The target was a bacterial DNA-directed DNA polymerase, possibly a single domain of it.

Target sequence: MSGRKIVHVDMDAFFASVEIRDHPSLRGKPVAVAYHGPRSVVTTASYEARAFGVHSALPLRMALQRCPGLIVVEPRMVVYREVSQQIQQVFHTYTDLVEMMSVDEAFLYLTNPL

Starting nanobody, numbered sequentially along the chain: QVQLQESGGGLVQAGDSLRLSCAASGRTISDLDMGWFRQAPGKEREFVAASAFVTLYVDSVKGRFTISRNNAKNTVYLQMNSLKPEDTAVYYCVAPEDGFLQGVLEPSGYDYWGQGTQVTVSS

Structure prediction before any mutation:
Amino acid sequence: MSGRKIVHVDMDAFFASVEIRDHPSLRGKPVAVAYHGPRSVVTTASYEARAFGVHSALPLRMALQRCPGLIVVEPRMVVYREVSQQIQQVFHTYTDLVEMMSVDEAFLYLTNPL
Amino acid sequence: QVQLQESGGGLVQAGDSLRLSCAASGRTISDLDMGWFRQAPGKEREFVAASAFVTLYVDSVKGRFTISRNNAKNTVYLQMNSLKPEDTAVYYCVAPEDGFLQGVLEPSGYDYWGQGTQVTVSS
Repeated sequence: MSGRKIVHVDMDAFFASVEIRDHPSLRGKPVAVAYHGPRSVVTTASYEARAFGVHSALPLRMALQRCPGLIVVEPRMVVYREVSQQIQQVFHTYTDLVEMMSVDEAFLYLTNPL
Repeated sequence: QVQLQESGGGLVQAGDSLRLSCAASGRTISDLDMGWFRQAPGKEREFVAASAFVTLYVDSVKGRFTISRNNAKNTVYLQMNSLKPEDTAVYYCVAPEDGFLQGVLEPSGYDYWGQGTQVTVSS
């Protein structure tokens, strides 16, 4: 335990980052990933949207009130799983000890030198 | 090509907060992975946080430090809460030329470095 360095991976903005990668016209704009519907909540928000107080779990109706220019895109979970696998491959270049807790969170256990 | 300029360092007491800023020029940060390293006296440069396709934090700062961006201002921030004397270091803003998380945890993974800003936390 002593001397091992742990790195936390927060994938909170991950879905929005994927959508912006695939649709460059969204770059620099407030984006939320959410299903459309009266009971929908924001799954994730771009950094620009977060400046308006848009965050995960916020009701989509409230997000649109806080950020009238908000662009809403629907989740593409198959794509997110594929990108998550690519990210895992990069993490394994640093360590064999990678714990994927969920789509949203991972831990890297680094042994000796960083 | 890319120039990074840190600001917001200073002398504070344990338990205090600081927000570091890193203004970028030469490229739009919306296209860049960005990060923070720090170097304490007599130690090697240490990874602190990165804002990339995913957000990464070293365990010692997780829950206390938050990396964020304002793309309109072309600026990256490190909000540092609950500061401890062991957080005393020169903090460097960093960015790679290119890369998808390659070398993100190592100094050699970053092509551009700011001049550094000193953070000193007294007990």

All structures and effects on binding were estimated by modeling, and none was tested experimentally.

The first variant combined Ala52Val in the nanobody's CDR2 with Phe100Glu in CDR3, and was predicted to be deleterious. In the parent, Ala52 made no consistent contact, while Phe100 lay against Gln86, Ile87 and Val90 on a target helix. The variant could not be placed reliably. A carboxylate is probably a poor match for that largely nonpolar patch, though Val52 may also have contributed.

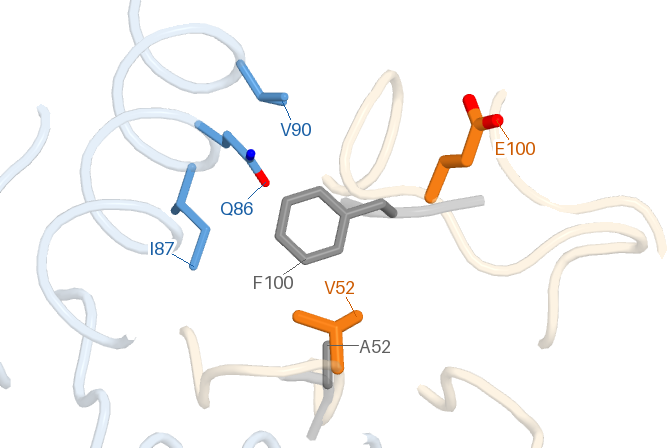
Phe100Glu and Ala52Val are shown with target Gln86, Ile87 and Val90, with old side chains in gray, new ones in orange and target residues in blue. Dashes in these pictures mark polar contacts in a single prediction; the text follows the consensus of the predictions, so the two can differ.

Thr55Lys with Phe100Leu was predicted to destabilize the complex. The parent's Thr55, in CDR2, rested against target Asp10 and shared a backbone hydrogen bond with it. Lysine could keep such a bond and leucine is still hydrophobic, but no dependable pose emerged to explain the result. The starting design remained the parent.

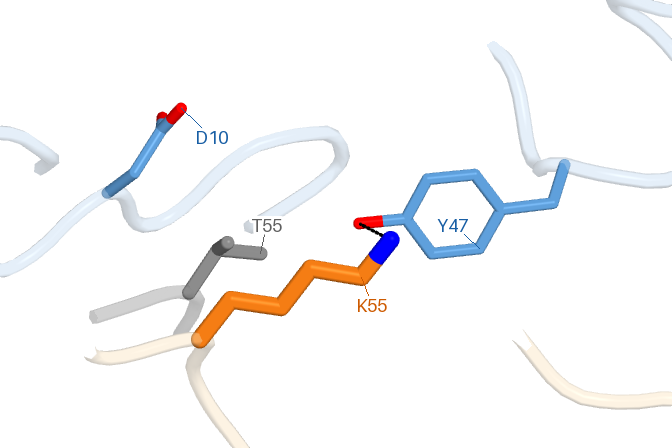
Thr55Lys is shown with target Asp10 and Tyr47.

Predicted affinity was much lower with Leu56Ile and Leu105Tyr. The parent's Leu56, in CDR2, touched target Val7, Val9 and Phe91, and its Leu105, in CDR3, touched target Val7, Tyr94, Leu110 and Leu114. The variant's binding mode was uncertain. Both edits reshaped side chains on a hydrophobic surface, so either branching near the backbone or a bulky phenol may have spoiled the fit.

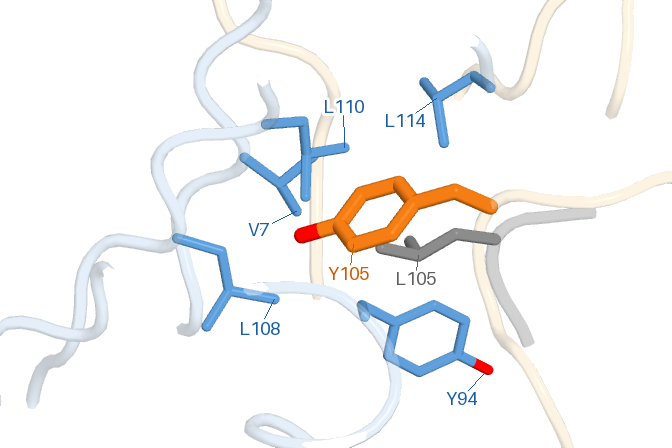
Leu105Tyr is overlaid on the parent's pose, with target Val7, Tyr94, Leu108, Leu110 and Leu114.

Val54Phe and Leu56Asn together were predicted to be strongly deleterious. In the parent, Val54 sat against target Val9 and Met11, next to the patch covered by Leu56. Modeling did not settle on a pose. The phenyl ring may have crowded its site, and asparagine would have brought a polar amide among nonpolar side chains with few hydrogen-bonding partners.

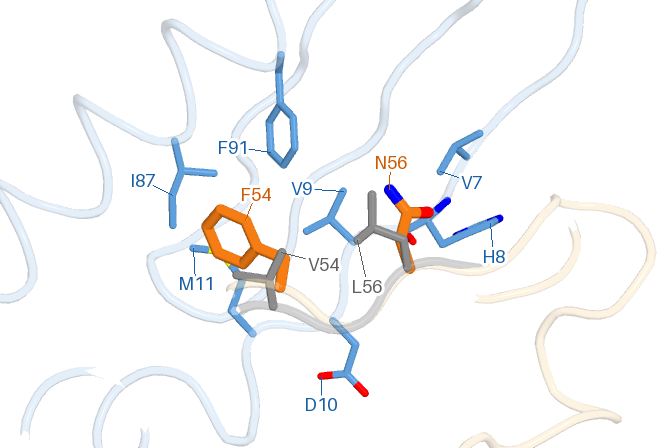
Val54Phe and Leu56Asn are overlaid on the parent's pose, with target Val7 through Met11, Ile87 and Phe91.

The CDR3 pair Leu101Tyr and Val104Ala was predicted to destabilize the complex greatly. The parent's Leu101 nestled against target Ile87 and Phe91, and the backbones of both edited residues hydrogen-bonded to target Tyr94. The variant's placement was again unreliable. Tyrosine may have been too large, or alanine may have changed how the loop presented its backbone.

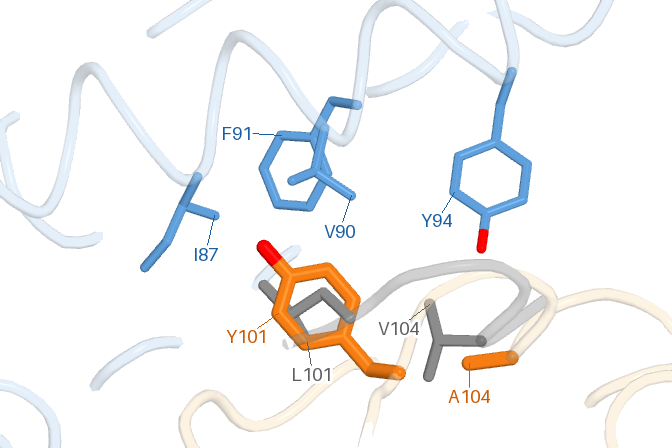
Leu101Tyr and Val104Ala are shown with target Ile87, Val90, Phe91 and Tyr94.

With Pro96Gly and Phe100Leu, both in CDR3, predicted affinity was much higher. Neither proline nor glycine at 96 made a consistent target contact. Leu100 touched target Ile87, a smaller footprint than phenylalanine's. Elsewhere, the nanobody's framework Phe47 reached target Val7, its Phe53 backbone hydrogen-bonded to target Ser17, and its Thr55 hydrogen-bonded to target Tyr47.

Leu100 had already appeared in a variant that fared worse, so it was not enough in every setting. Replacing the rigid proline may have let CDR3 settle and improved the seating of the whole nanobody, although Gly96 was never tried alone. This variant became the parent.

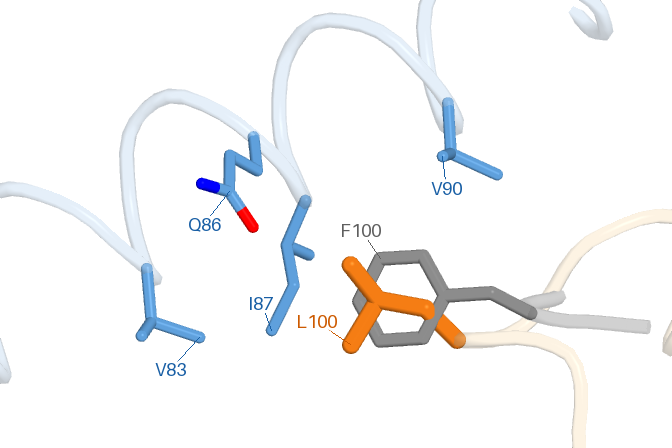
Phe100Leu is shown with target Val83, Gln86, Ile87 and Val90.

Thr55Lys, this time with Gln102Lys in CDR3, was predicted to be beneficial. Lys55 kept the backbone bond to target Asp10 and lay against target Tyr47, where threonine had made a hydrogen bond. Lys102 touched target Val90, as glutamine had. Lysine's long hydrocarbon stem can cover such surfaces while its charge stays in water, which may have helped. Given its earlier showing, any benefit from Lys55 seemed to depend on the surrounding sequence. Both lysines were carried forward.

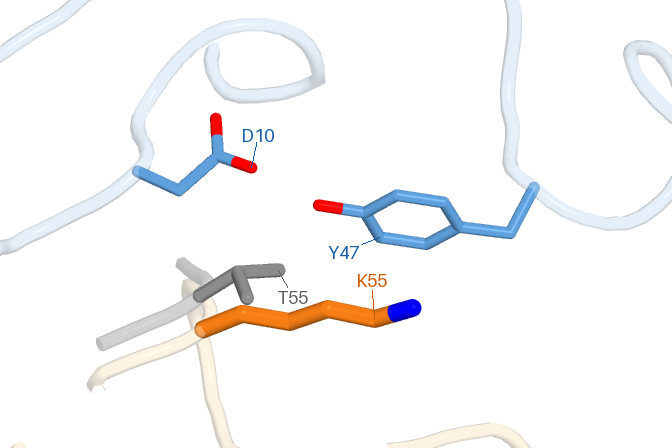
Thr55Lys is shown with target Asp10 and Tyr47.

Combining Asp31Ser in CDR1 with Leu101Gly gave a far lower predicted affinity. Ser31 lost the salt bridge to target Arg27. Gly101 only grazed target Val90 and Tyr94, giving up leucine's packing on Ile87 and Phe91 and its backbone bond to Tyr94. The neighboring Leu100 and Lys102 lost contacts too, as did the backbone of the nanobody's Phe53. Removing a charge pair and a hydrophobic anchor together probably loosened the interface, and the parent was kept.

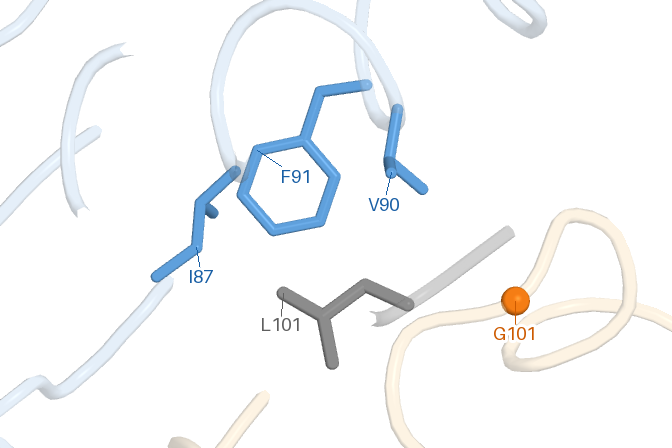
Leu101Gly is shown with target Ile87, Val90 and Phe91.

Val54Pro with Lys55Asp was predicted to be highly deleterious. These positions lay where the parent's CDR2 ran alongside a target strand, touching Met11 and pairing with the backbone of Asp10. No trustworthy pose was obtained. Proline could have distorted that pairing, and the new aspartate could have been repelled by target Asp10.

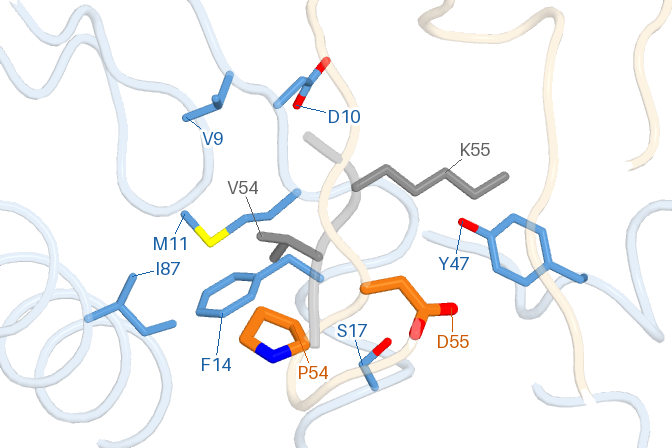
Val54Pro and Lys55Asp are shown with target Val9, Asp10, Met11, Phe14, Ser17, Tyr47 and Ile87.

The variant carrying Ser30Gln in CDR1 and Phe53Tyr in CDR2 had a lower predicted affinity. Gln30 made fuller contact with target Arg27 than serine had. The parent's Phe53, however, filled a pocket between target helices, lined by Phe14, Ser17, Val18, Arg21, Val83 and Ile87. Tyr53 kept the backbone bond to Ser17 but packed only against Val18 and Arg21, suggesting that the hydroxyl kept the ring from seating fully. The nanobody's Leu101 also lost its bond to target Tyr94.

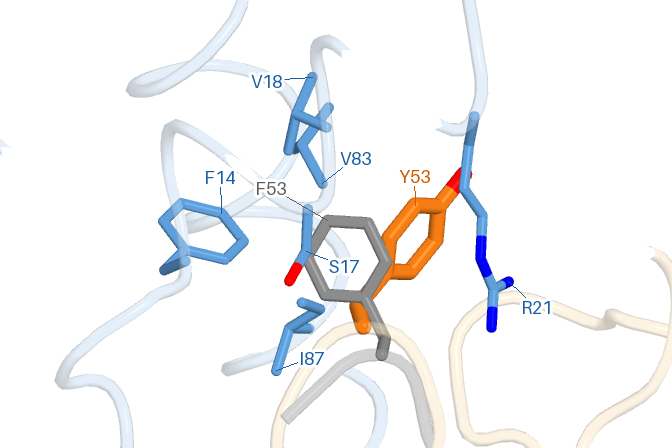
Phe53Tyr is shown with target Phe14, Ser17, Val18, Arg21, Val83 and Ile87.

A large destabilization was predicted for Asp31Tyr with Phe53Ser. Tyr31 lay against target Arg27 and hydrogen-bonded to it, but could not replace the charge pairing. Ser53 retained only the backbone bond to target Ser17. Leaving the pocket empty was a likely cost, on top of the lost salt bridge.

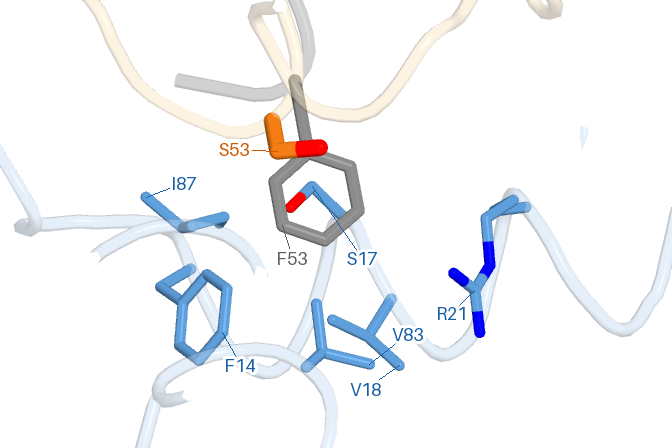
Phe53Ser is shown with target Phe14, Ser17, Val18, Arg21, Val83 and Ile87.

Phe53Leu and Leu56Ala were jointly predicted to be deleterious. Leu53 still touched target Phe14, Ser17, Val18 and Arg21, but fell short of Val83 and Ile87 and lost the backbone bond. Ala56 merely brushed the target strand where leucine had covered Val7 and Val9, and the nanobody's Leu100 came away from target Ile87. Both replacements were nonpolar but apparently too small.

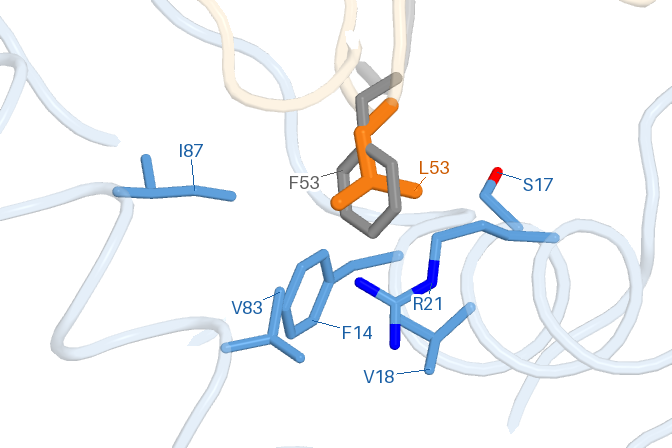
Phe53Leu is shown with target Phe14, Ser17, Val18, Arg21, Val83 and Ile87.

Predicted affinity also fell with Leu56Phe and Leu101Met. Phe56 kept target Val7 and Val9 and reached Phe91, while Met101 lost Phe91 but kept Ile87 and the bond to Tyr94. The nanobody's Asp98 gained a salt bridge to target Arg27, yet its Leu100 left target Gln86 and Ile87, and its Glu106 left target Tyr94. The gains may have come at the expense of CDR3's fit along the helix.

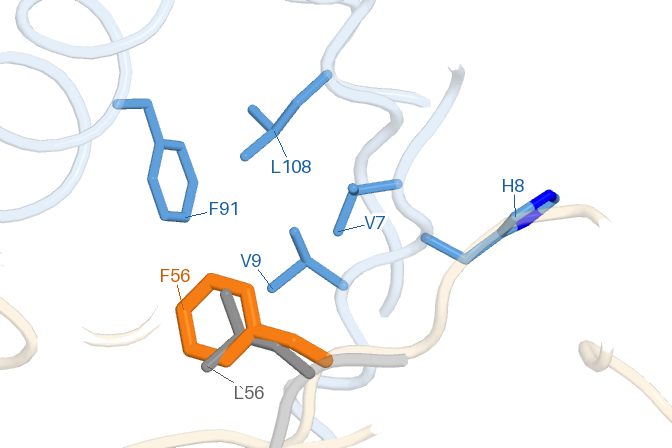
Leu56Phe is shown with target Val7, His8, Val9, Phe91 and Leu108.

Tyr57Phe in CDR2 and Asp98Arg in CDR3 were together predicted to stabilize the complex. Phe57 preserved the backbone pairing with target His8, which did not need the hydroxyl. Asp98 had made no consistent contact, whereas Arg98 came close to target Arg27, normally an unfavorable meeting of like charges. The nanobody's Leu100 gained contact with target Val83, but the contacts at the edited positions did not explain the improvement. This variant became the parent.

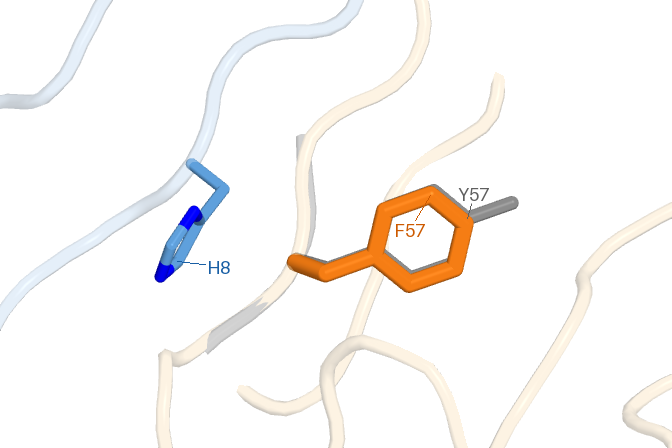
Tyr57Phe is shown with target His8.

Phe53Trp with Asp59Asn, both in CDR2, was predicted to be strongly destabilizing. Trp53 stayed in the pocket but lost target Phe14 and Ile87, perhaps because the larger ring could not sit the same way. Asn59 kept its backbone pairing with target Ile6 but lost aspartate's hydrogen bond and packing with target His8. The nanobody's Lys62 picked up target Phe107, while its Leu100 lost target Val83. Either edit could have driven the decline.

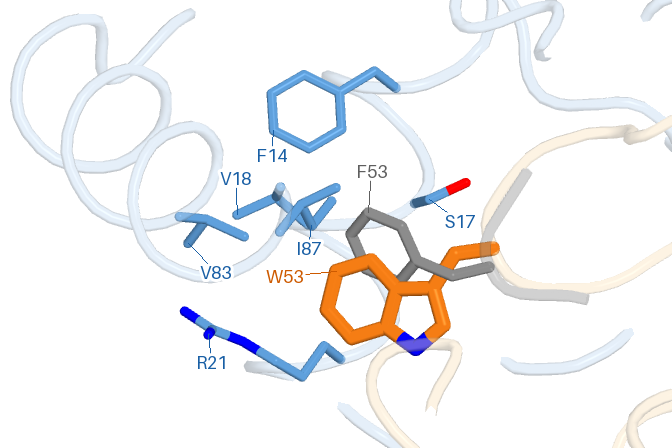
Phe53Trp is shown with target Phe14, Ser17, Val18, Arg21, Val83 and Ile87.

Pairing Phe53Tyr with Leu56Ile lowered predicted affinity sharply. Tyr53 touched only target Ser17 and Arg21 and lacked the backbone bond, while Ile56 kept target Val9 but lost Val7. The nanobody's Val54 gained target Val9, but its Ser30 and Phe47 lost their contacts, and its Lys55 approached the like-charged target Arg50. The nanobody appeared to have shifted, consistent with the poorer results of both edits in earlier pairings.

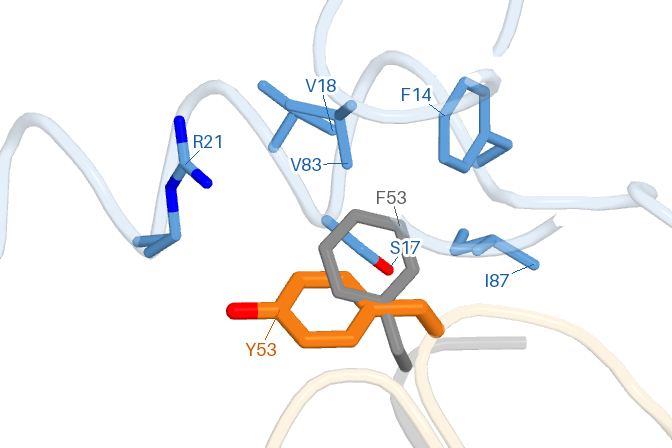
Phe53Tyr is shown with target Phe14, Ser17, Val18, Arg21, Val83 and Ile87.

The best design overall carried Thr55Lys, Tyr57Phe, Pro96Gly, Asp98Arg, Phe100Leu and Gln102Lys. Its predicted affinity was much higher than the starting design's, and its interface was modeled with confidence.

Final sequence: QVQLQESGGGLVQAGDSLRLSCAASGRTISDLDMGWFRQAPGKEREFVAASAFVKLFVDSVKGRFTISRNNAKNTVYLQMNSLKPEDTAVYYCVAGERGLLKGVLEPSGYDYWGQGTQVTVSS

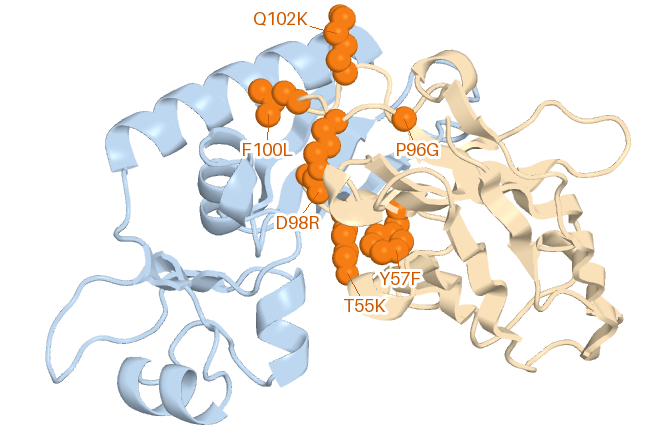
The final complex is shown with the target in pale blue, the nanobody in pale orange and side chains that differ from the start as orange spheres.

The predictions favored a nanobody whose CDR2 paired with the target strand, with the backbones of residues 55, 57 and 59 bonded to target Asp10, His8 and Ile6. Closely fitted hydrophobic side chains flanked this pairing: Phe53 in the pocket between helices, Val54 against target Met11 and Phe14, and Leu56 over target Val7 and Val9. In CDR3, Leu100, Leu101 and Leu105 covered the surface from target Val83 to Tyr94, with backbone bonds to Tyr94. The favored polar contacts included Asp31 with target Arg27, Asp59 with target His8, and framework salt bridges from Glu46 and Lys62 to target Lys5 and Glu105.

Gains came with glycine at 96, leucine at 100, lysines at 55 and 102, phenylalanine at 57 and arginine at 98, always in pairs, so individual credit remained uncertain. With the same caveat, the predictions argued against replacing Phe53, Leu56 or Leu101 with anything tried, whether larger, smaller or more polar. They also disfavored proline or a large ring at 54, acidic residues at 55 or 100, tyrosine at 105, and loss of the carboxylates at 31 and 59.